An antibody Fv against a bacterial DUF5615 protein

An N-terminal methionine, flexible and hydrophobic, stood out in a site otherwise rich in charged side chains. It belonged to the target, a bacterial DUF5615 domain-containing protein. All structures described here were predicted, and each effect reflects a model's assessment of the interface rather than a measurement.

Target sequence: MRILLDENVDRRLKRDFTGGHEVVTVAEAGWVGKSNGEFLKLAEREFDVLLSTDKGIPHQQNLSGFDLTVLLLRARSNAYEDLAPLMDEVNAALESVESGTVVRISSDR

Starting antibody: VH: QVQLQQPGAELVKPGASVKLSCKASGYTFTAYPMHWVKQRPGRGLEWIGRINTFNGKAKYNEKFKSKATLTVDKPSSTAYMQLSSLTSEDSAVYYCARLPVTIIPDTDYWGQGTTLTVSS VL: QAVVTQESALTTSPGETVTLTCRSSTGPIGLLALANWVQEKPDHLFTGLIGGTNKRDPGVPARFSGSLIGDKAALTITGAQTEDEAIYFCALLYSKRFVFGGGTKLTVL

Structure prediction before any mutation:
């Protein structure tokens, strides 16, 4: 699948994906500084999955009309060492994602 | 080197079904969707659909939704299109294609096409 | 579903500038879709030229350029060459879906 990493996700996570995906950062796409609404329309056109942190996408946004799956990570911080332990759950979720859905993955137990 | 390998020709009878193959090599098969395109002389190109090669989920042009079924075999890096209830209108050249991300310029890759002839 | 309209045929001469156009029945290109241009030569030899409306694919000669002209997408060949005699298809990308035009036969005399 084609996966976009949001600005708030450490680019080092690219190497923690399994299953054979094309992973692109917002910086590589040239989309740094886009508004959330503008950004989601751009992501939908070219990507299957957006990986972001819990506050990267407004939770009031209706995504049911989008051909995009959004994975939201929640950890103690956005640091690589705090996000990287979630990648096993991310890779598992990618096996069953649905368009127009938001999947939340958290380490707050 | 990216290659999409298709059989050159298929001859089938009206009312039958056919399964066209597209074997990919030279890249990570599961990273990119596979597209299927129909070409008839004088009628241009028609997009049939695309398949997510990682999870096997397909999206179709509404015109082809009852005609075509897209599948993949990940171990062999092969995409398939089954065409059902064949008629003379299904006689065409069928391509598989890996089309690039438009935000990052990259090369389109096309199979050589399979010429399907539906004849009694 | 959108209908994509192209000129059926155009004739030019070596060294001339020629512009091929592409129009969507659903409205202005650039608001609704991204235009892609593909060249077909005998025997079924397809070469991607332009993606994302104006982005030249790798290895494509600089004489090929993509743009928007009003509500239409355009492929401009600046200084046409005899080897540019081919069929040119416009493909509009709508949220990962493609709609092809009927193709333009370009003759270079």
């Amino acid at each position: 699948m084609r996966i976009l990493l949001d600005e708030n996700v450490d680019r080092r996570l690219k190497r923690d994906f399994t299953g054979g995906h094309e992973v692109v950062t917002v910086a590589e796409a040239g989309w740094v500084g886009k508004s959330n609404g503008e950004f989601l329309k751009l992501a939908e056109r070219e990507f299957d999955v957006l990986l972001s942190t819990d506050k990267g996408i407004p939770h009031q946004q209706n995504l049911s009309g989008f051909d995009l799956t959004v994975l939201l990570l929640r950890a103690r911080s956005n640091a690589y060492e705090d996000l990287a332990p979630l990648m096993d759950e991310v890779n598992a979720a990618l096996e069953s994602v649905e368009s127009g859905t938001v999947v939340r993955i958290s380490s707050d137990r | 080197q990216v290659q999409l390998q298709q059989p050159g020709a298929e001859l089938v009878k009206p009312g039958a079904s056919v399964k066209l193959s597209c074997k990919a090599s030279g890249y990570t098969f599961t990273a990119y969707p596979m597209h299927w395109v129909k070409q008839r002389p004088g009628r241009g190109l028609e997009w049939i659909g695309r398949i997510n090669t990682f999870n096997g989920k397909a999206k179709y042009n509404e015109k082809f939704k009852s005609k075509a079924t897209l599948t993949v075999d990940k171990p062999s890096s092969t995409a398939y299109m089954q065409l059902s209830s064949l008629t003379s209108e299904d006689s065409a050249v069928y391509y598989c294609a890996r089309l690039p991300v438009t935000i990052i310029p990259d090369t389109d890759y096309w199979g050589q096409g399979t010429t399907l002839t539906v004849s009694s | 579903q959108a209908v994509v309209t192209q000129e059926s045929a155009l004739t030019t001469s070596p060294g001339e500038t020629v512009t091929l156009t592409c129009r969507s029945s659903t409205g202005p290109i650039g608001l609704l879709a991204l235009a892609n241009w593909v060249q077909e030569k005998p025997d079924h030899l397809f070469t991607g030229l332009i993606g994302g409306t104006n982005k030249r694919d790798p290895g494509v000669p600089a004489r090929f350029s993509g743009s928007l002209i009003g509500d239409k997408a355009a492929l401009t060949i600046t200084g046409a060459q005899t080897e540019d005699e081919a069929i040119y298809f416009c493909a509009l990308l709508y949220s990962k879906r493609f709609v092809f035009g009927g193709g333009t036969k370009l003759t270079v005399l």

Numbering runs sequentially along each chain, not by an antibody scheme. Antibody residues are marked heavy or light, and all others are the target's. At the start, heavy Phe54 lay against Met1, heavy CDR3 met Glu46, and light Lys96 bonded to Asp67 and nearby backbone. Each mutant was made from, and compared with, the best design so far, called the template.

The first change, heavy I104N, replaced a CDR3 isoleucine resting on Val24. The predicted effect was strongly negative. The mutant could not be placed reliably on the target, so a need for a nonpolar side chain here was only an inference.

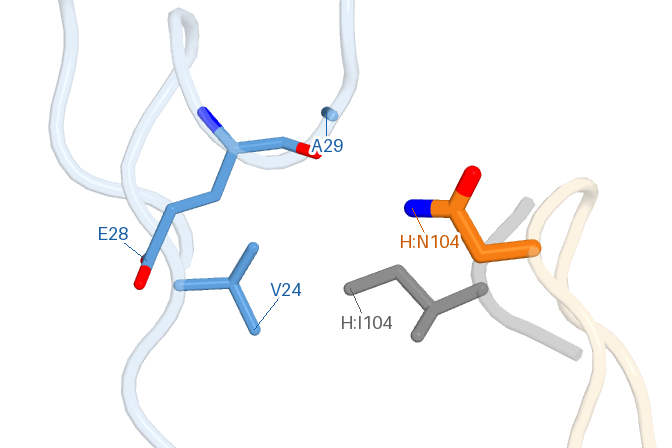
Heavy I104N is overlaid on the template's pose near Val24, Glu28 and Ala29, with the old side chain gray, the new one orange and target residues blue. Only one of the repeated predictions is pictured each time, with dashes for its possible hydrogen bonds; some don't hold up in repeat predictions, and the text doesn't count them.

Light L31E altered a CDR1 leucine that had no consistent partner. This mutant outperformed in silico and became the template. The glutamate's backbone hydrogen-bonded to Arg45, but such a bond needs no particular side chain and did not by itself explain the gain.

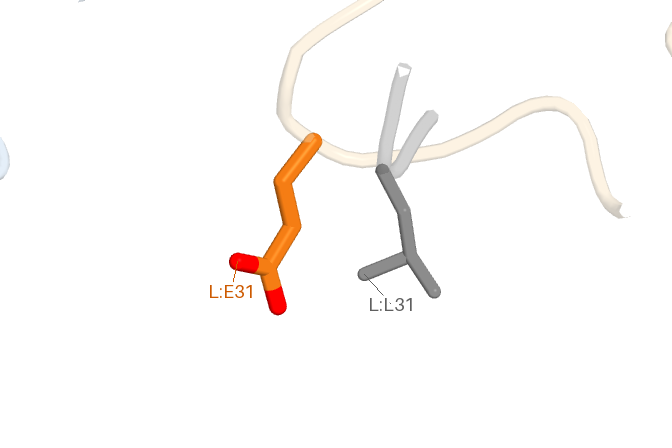
Light L31E is shown with the earlier antibody overlaid on the mutant's pose and no target residue near enough to draw.

Heavy Y32W, P33Q and V101S came together. The tyrosine had touched Glu22, the proline Arg2, and the valine Arg2 and Glu46. Predicted binding was about the same, and the template stayed. The tryptophan lay against Arg2 and Glu22, while the glutamine hydrogen-bonded to Asp48 and the serine to Arg2 and Glu46. Losses elsewhere, including a salt bridge from heavy Arg50 to Asp48, may have offset these bonds.

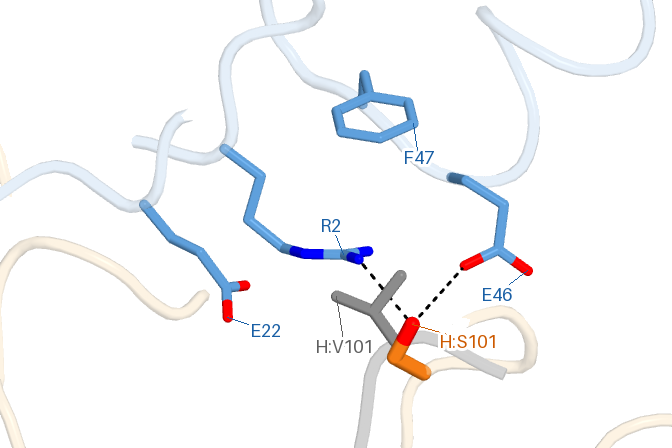
Heavy V101S is shown with Arg2, Glu22, Glu46 and Phe47.

Heavy A31S was paired with the reversion light E31L. The alanine had bonded to Gly20, backbone to backbone, and touched His21 and Glu22; the glutamate had bonded to Arg45. The mutant was expected to be a much weaker binder. The leucine kept the Arg45 bond, but the serine held only Gly20, and neighboring heavy Thr30 lost its bonds to Met1 and Gly20. A disturbed heavy CDR1, the missing negative charge, or both could have been responsible.

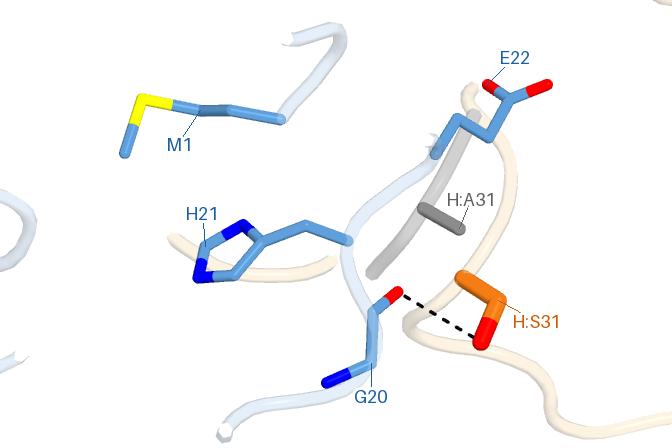
Heavy A31S appears beside Met1, Gly20, His21 and Glu22.

Heavy T28S, Y32L and I103R replaced a threonine on Gly20, the tyrosine on Glu22, and an isoleucine nestled among Ala29, Trp31, Glu46 and Phe47. Predicted binding was weaker. The serine bonded to the Gly20 backbone and the leucine met Arg2. The new arginine kept Trp31 and a backbone bond to Glu46 but brought its charge close to Arg45, plausibly trading hydrophobic packing for repulsion.

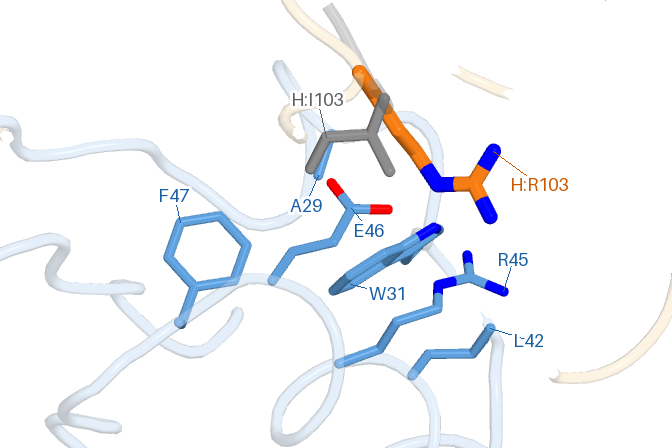
Heavy I103R is shown among Ala29, Trp31, Arg45, Glu46 and Phe47.

Heavy T102S removed a methyl group from a CDR3 residue that bonded to Glu46 through both backbone and side chain. The predicted effect was neutral, and the change was not kept. The serine retained the backbone bond, suggesting that this was the more important of the two.

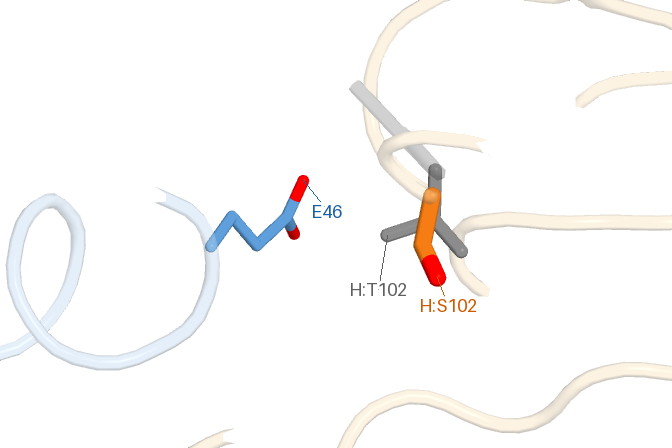
Heavy T102S is shown next to Glu46.

Heavy Y32P, F54I and K57R spanned CDR1 and CDR2. The tyrosine had touched Glu22, the phenylalanine had covered Met1, Gly19, His21, Leu94 and Glu95, and the lysine had bonded to Val97 and Glu98. By the model, this mutant was less likely to bind. The arginine preserved the lysine's bonds, but the proline only grazed the target and the isoleucine reached just Met1 and His21. Lost aromatic surface was a likely cause.

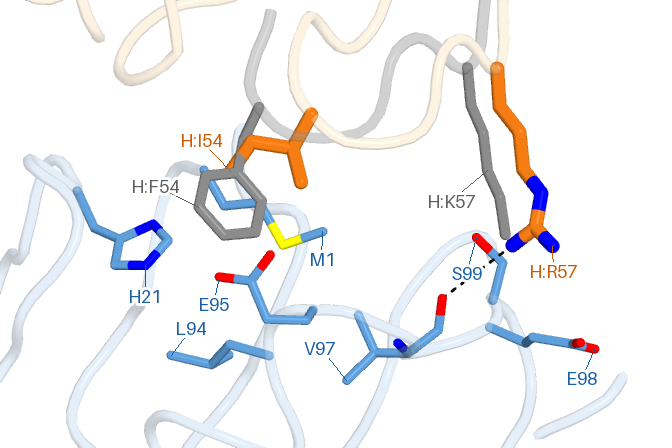
Heavy F54I and K57R appear with Met1, His21, Leu94, Glu95, Val97 and Glu98.

Heavy P33D was combined with light L34W and K96D. The proline had rested on Arg2 and the leucine on Arg45, while the lysine had bonded to the backbone of Glu44, Phe47 and Asp67 and formed a salt bridge with Asp67. The mutant underperformed badly in silico, yielding no dependable pose. A carboxylate would probably be repelled by the oxygens that had surrounded the lysine's amine, although the other changes may have contributed.

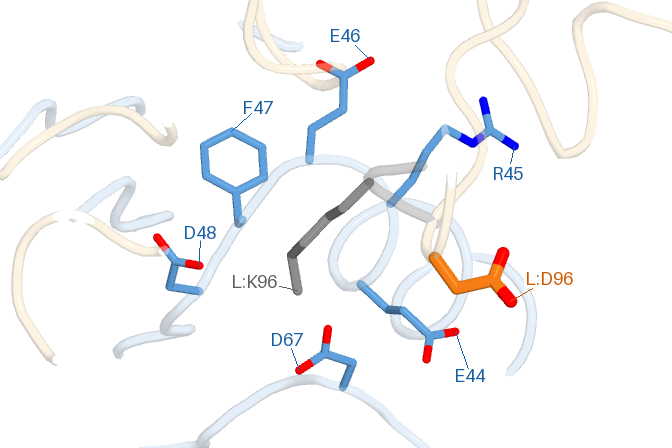
Light K96D is overlaid on the template's pose near Glu44, Phe47, Asp48 and Asp67.

Light L32I and L93G changed two leucines, the first bonded through its backbone to Arg45 and the second lying against Arg45 and Glu46. The mutant was about as likely to bind, by the model, and was set aside. The isoleucine met Lys41 and the glycine scarcely reached Arg45, so the packing of light Leu93 seemed dispensable or compensated.

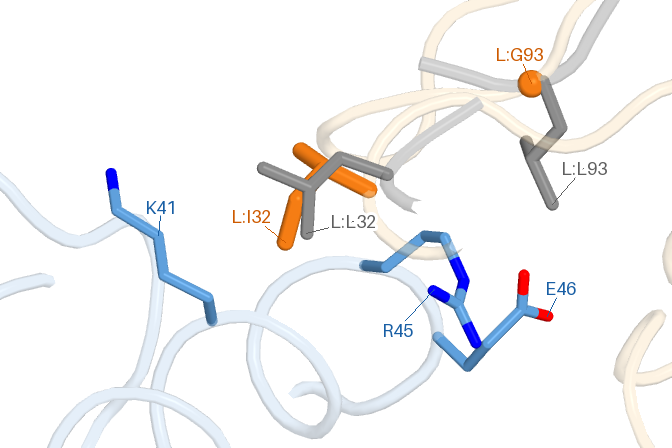
Light L32I and L93G are shown with Lys41, Arg45 and Glu46.

Heavy R50Y and P105S replaced a CDR2 arginine paired with Asp48 and a CDR3 proline without a regular contact. Predicted binding was stronger, and both changes entered the template. The tyrosine hydrogen-bonded to Asp67, while the serine remained without a partner. Heavy Tyr32 gained a bond to Glu22, and heavy Ile104 reached Arg2 and Glu22. The new hydroxyl may have helped, as may a loop freed from proline's constraint.

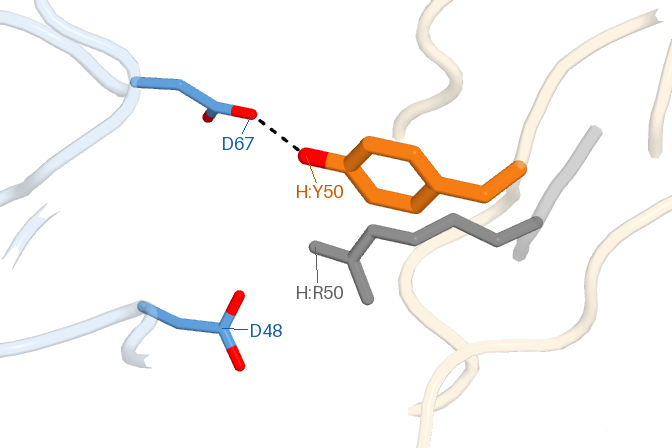
Heavy R50Y appears with Asp48 and Asp67.

Heavy I104V shortened the side chain that now touched Arg2, Glu22 and Val24. The mutant matched the template in silico and was not adopted. The valine kept Arg2 and Glu22 and exchanged Val24 for Phe47. Set beside the asparagine result, this suggested that nonpolar character mattered more than exact length.

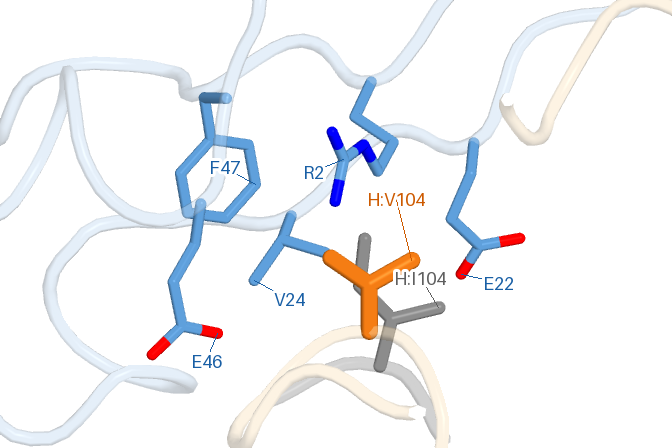
Heavy I104V is shown near Arg2, Glu22, Val24 and Phe47.

Heavy Y50E and light K96N changed two partners of Asp67, the hydrogen-bonding tyrosine and the salt-bridging lysine. The predicted effect was negative. The glutamate merely brushed Arg2 and the asparagine Asp67, and the lysine's bonds to the target backbone were gone. A short neutral amide probably could not replace the amine, and an added acid may have suited this acidic patch poorly.

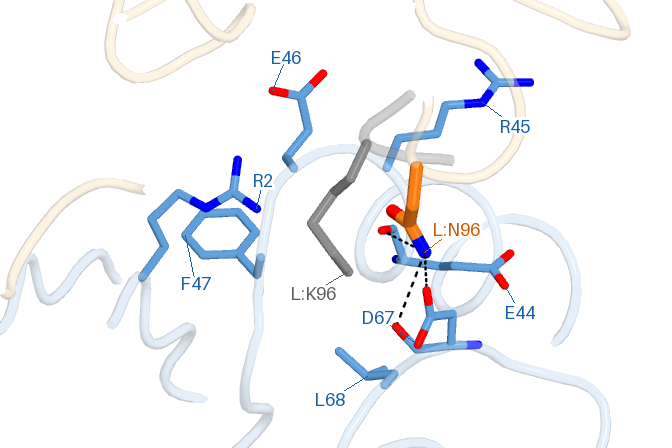
Light K96N is shown with Glu44, Arg45, Glu46, Phe47 and Asp67.

Light L34V trimmed a CDR1 leucine lying on Arg45. Predicted binding was essentially unchanged, so the leucine stayed. The valine still touched Arg45, and either aliphatic side chain apparently served.

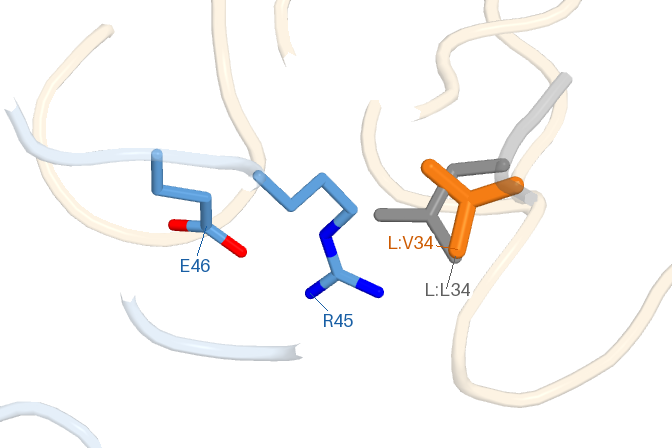
Light L34V appears beside Arg45 and Glu46.

Heavy F54Y came with light L32I and S95I. The phenylalanine had covered the Met1 patch, the leucine now lay on Lys41 and Leu42, and the serine had hydrogen-bonded to Glu44. By the model, the mutant was far less likely to bind. The tyrosine bonded to Glu95 but lost Leu94, light Ile32 left Lys41 and Leu42, and light Ile95 touched Glu44 without a hydrogen bond. A salt bridge that light Glu31 made with Lys34 in the template also disappeared. Several losses may have added up.

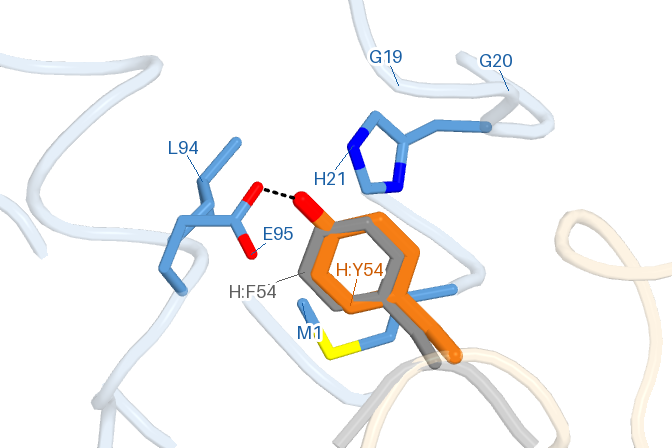
Heavy F54Y is shown among Met1, Gly19, His21, Leu94 and Glu95.

Heavy N55L, T102S and I104V replaced a CDR2 asparagine that skimmed Met1 and Val97, the threonine bonded to Glu46, and the isoleucine on Arg2, Glu22 and Val24. The predicted effect was positive, and this mutant became the template. The leucine settled against Met1 and Glu95, the serine's backbone bonded to Glu46, and the valine had no lasting contact. Since each CDR3 change had been neutral alone, the leucine's packing was the likeliest source of the gain.

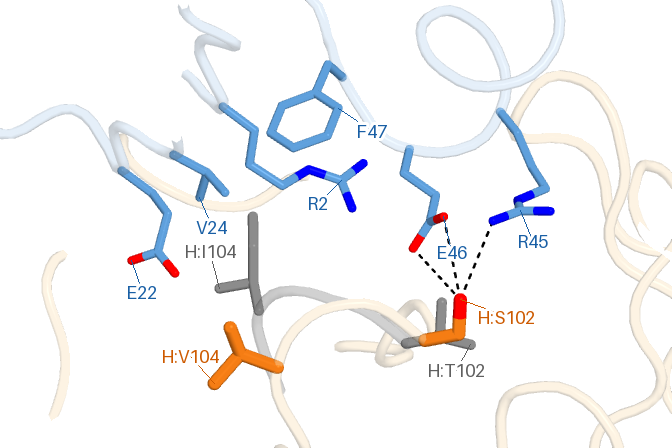
Heavy I104V and T102S appear with Arg2, Glu22, Val24 and Glu46.

Heavy L55N reverted only the leucine lying against Met1 and Glu95. The mutant was expected to be a weaker binder, and the template stood. The asparagine made only glancing contacts, although heavy Phe54 regained Leu94. This isolated the leucine's benefit, which probably came from hydrophobic contact with the methionine.

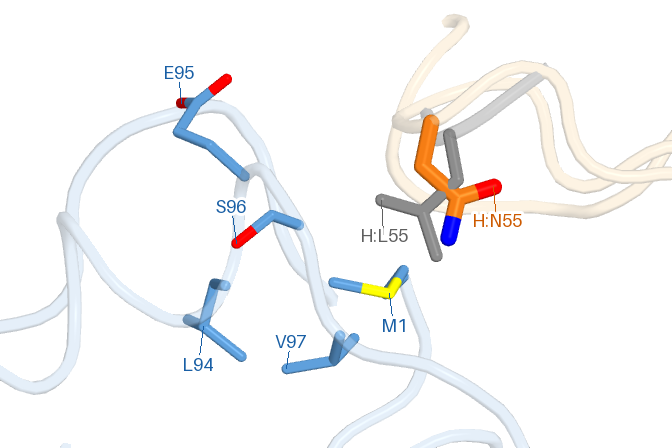
Heavy L55N is shown near Met1, Leu94, Glu95 and Val97.

The best design overall carried heavy R50Y, N55L, T102S, I104V and P105S with light L31E. Its predicted binding was much stronger than that of the starting antibody, and its interface was modelled with confidence.

Final antibody: VH: QVQLQQPGAELVKPGASVKLSCKASGYTFTAYPMHWVKQRPGRGLEWIGYINTFLGKAKYNEKFKSKATLTVDKPSSTAYMQLSSLTSEDSAVYYCARLPVSIVSDTDYWGQGTTLTVSS VL: QAVVTQESALTTSPGETVTLTCRSSTGPIGELALANWVQEKPDHLFTGLIGGTNKRDPGVPARFSGSLIGDKAALTITGAQTEDEAIYFCALLYSKRFVFGGGTKLTVL

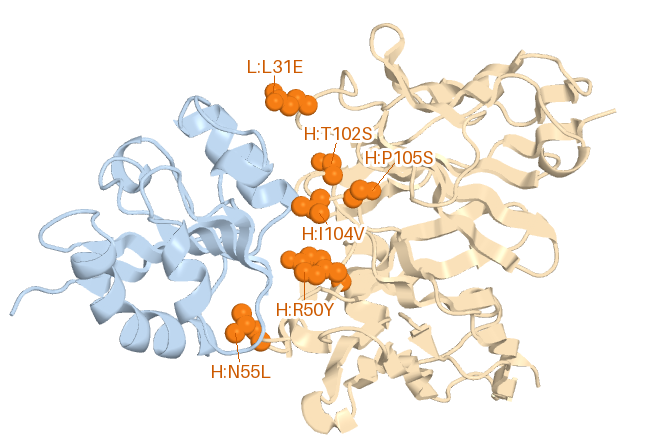
The whole final complex is shown with the target pale blue, the antibody pale orange, and side chains that differ from the start as orange spheres.

The predictions favored hydrophobic cover for Met1, supplied by heavy Phe54 and Leu55, with heavy Thr30 bonded to its backbone. They also favored light Lys96 against Asp67 and the surrounding carbonyls, nonpolar heavy Ile103 by Ala29 and Trp31, and heavy CDR3 backbone bonds to Glu46. The preferred polar partners were heavy Tyr32 for Glu22, heavy Tyr50 for Asp67, light Ser95 for Glu44 and light Glu31 near Lys34. Among these choices, only heavy Leu55 and light Glu31 were supported by single changes.

Slightly smaller side chains were tolerated at heavy 102, heavy 104 and light 34. The predictions argued against asparagine at heavy 55 or 104. With less certainty, because the changes came in groups, they also disfavored arginine at heavy 103, replacing heavy Phe54, and removing or reversing the positive charge at light 96.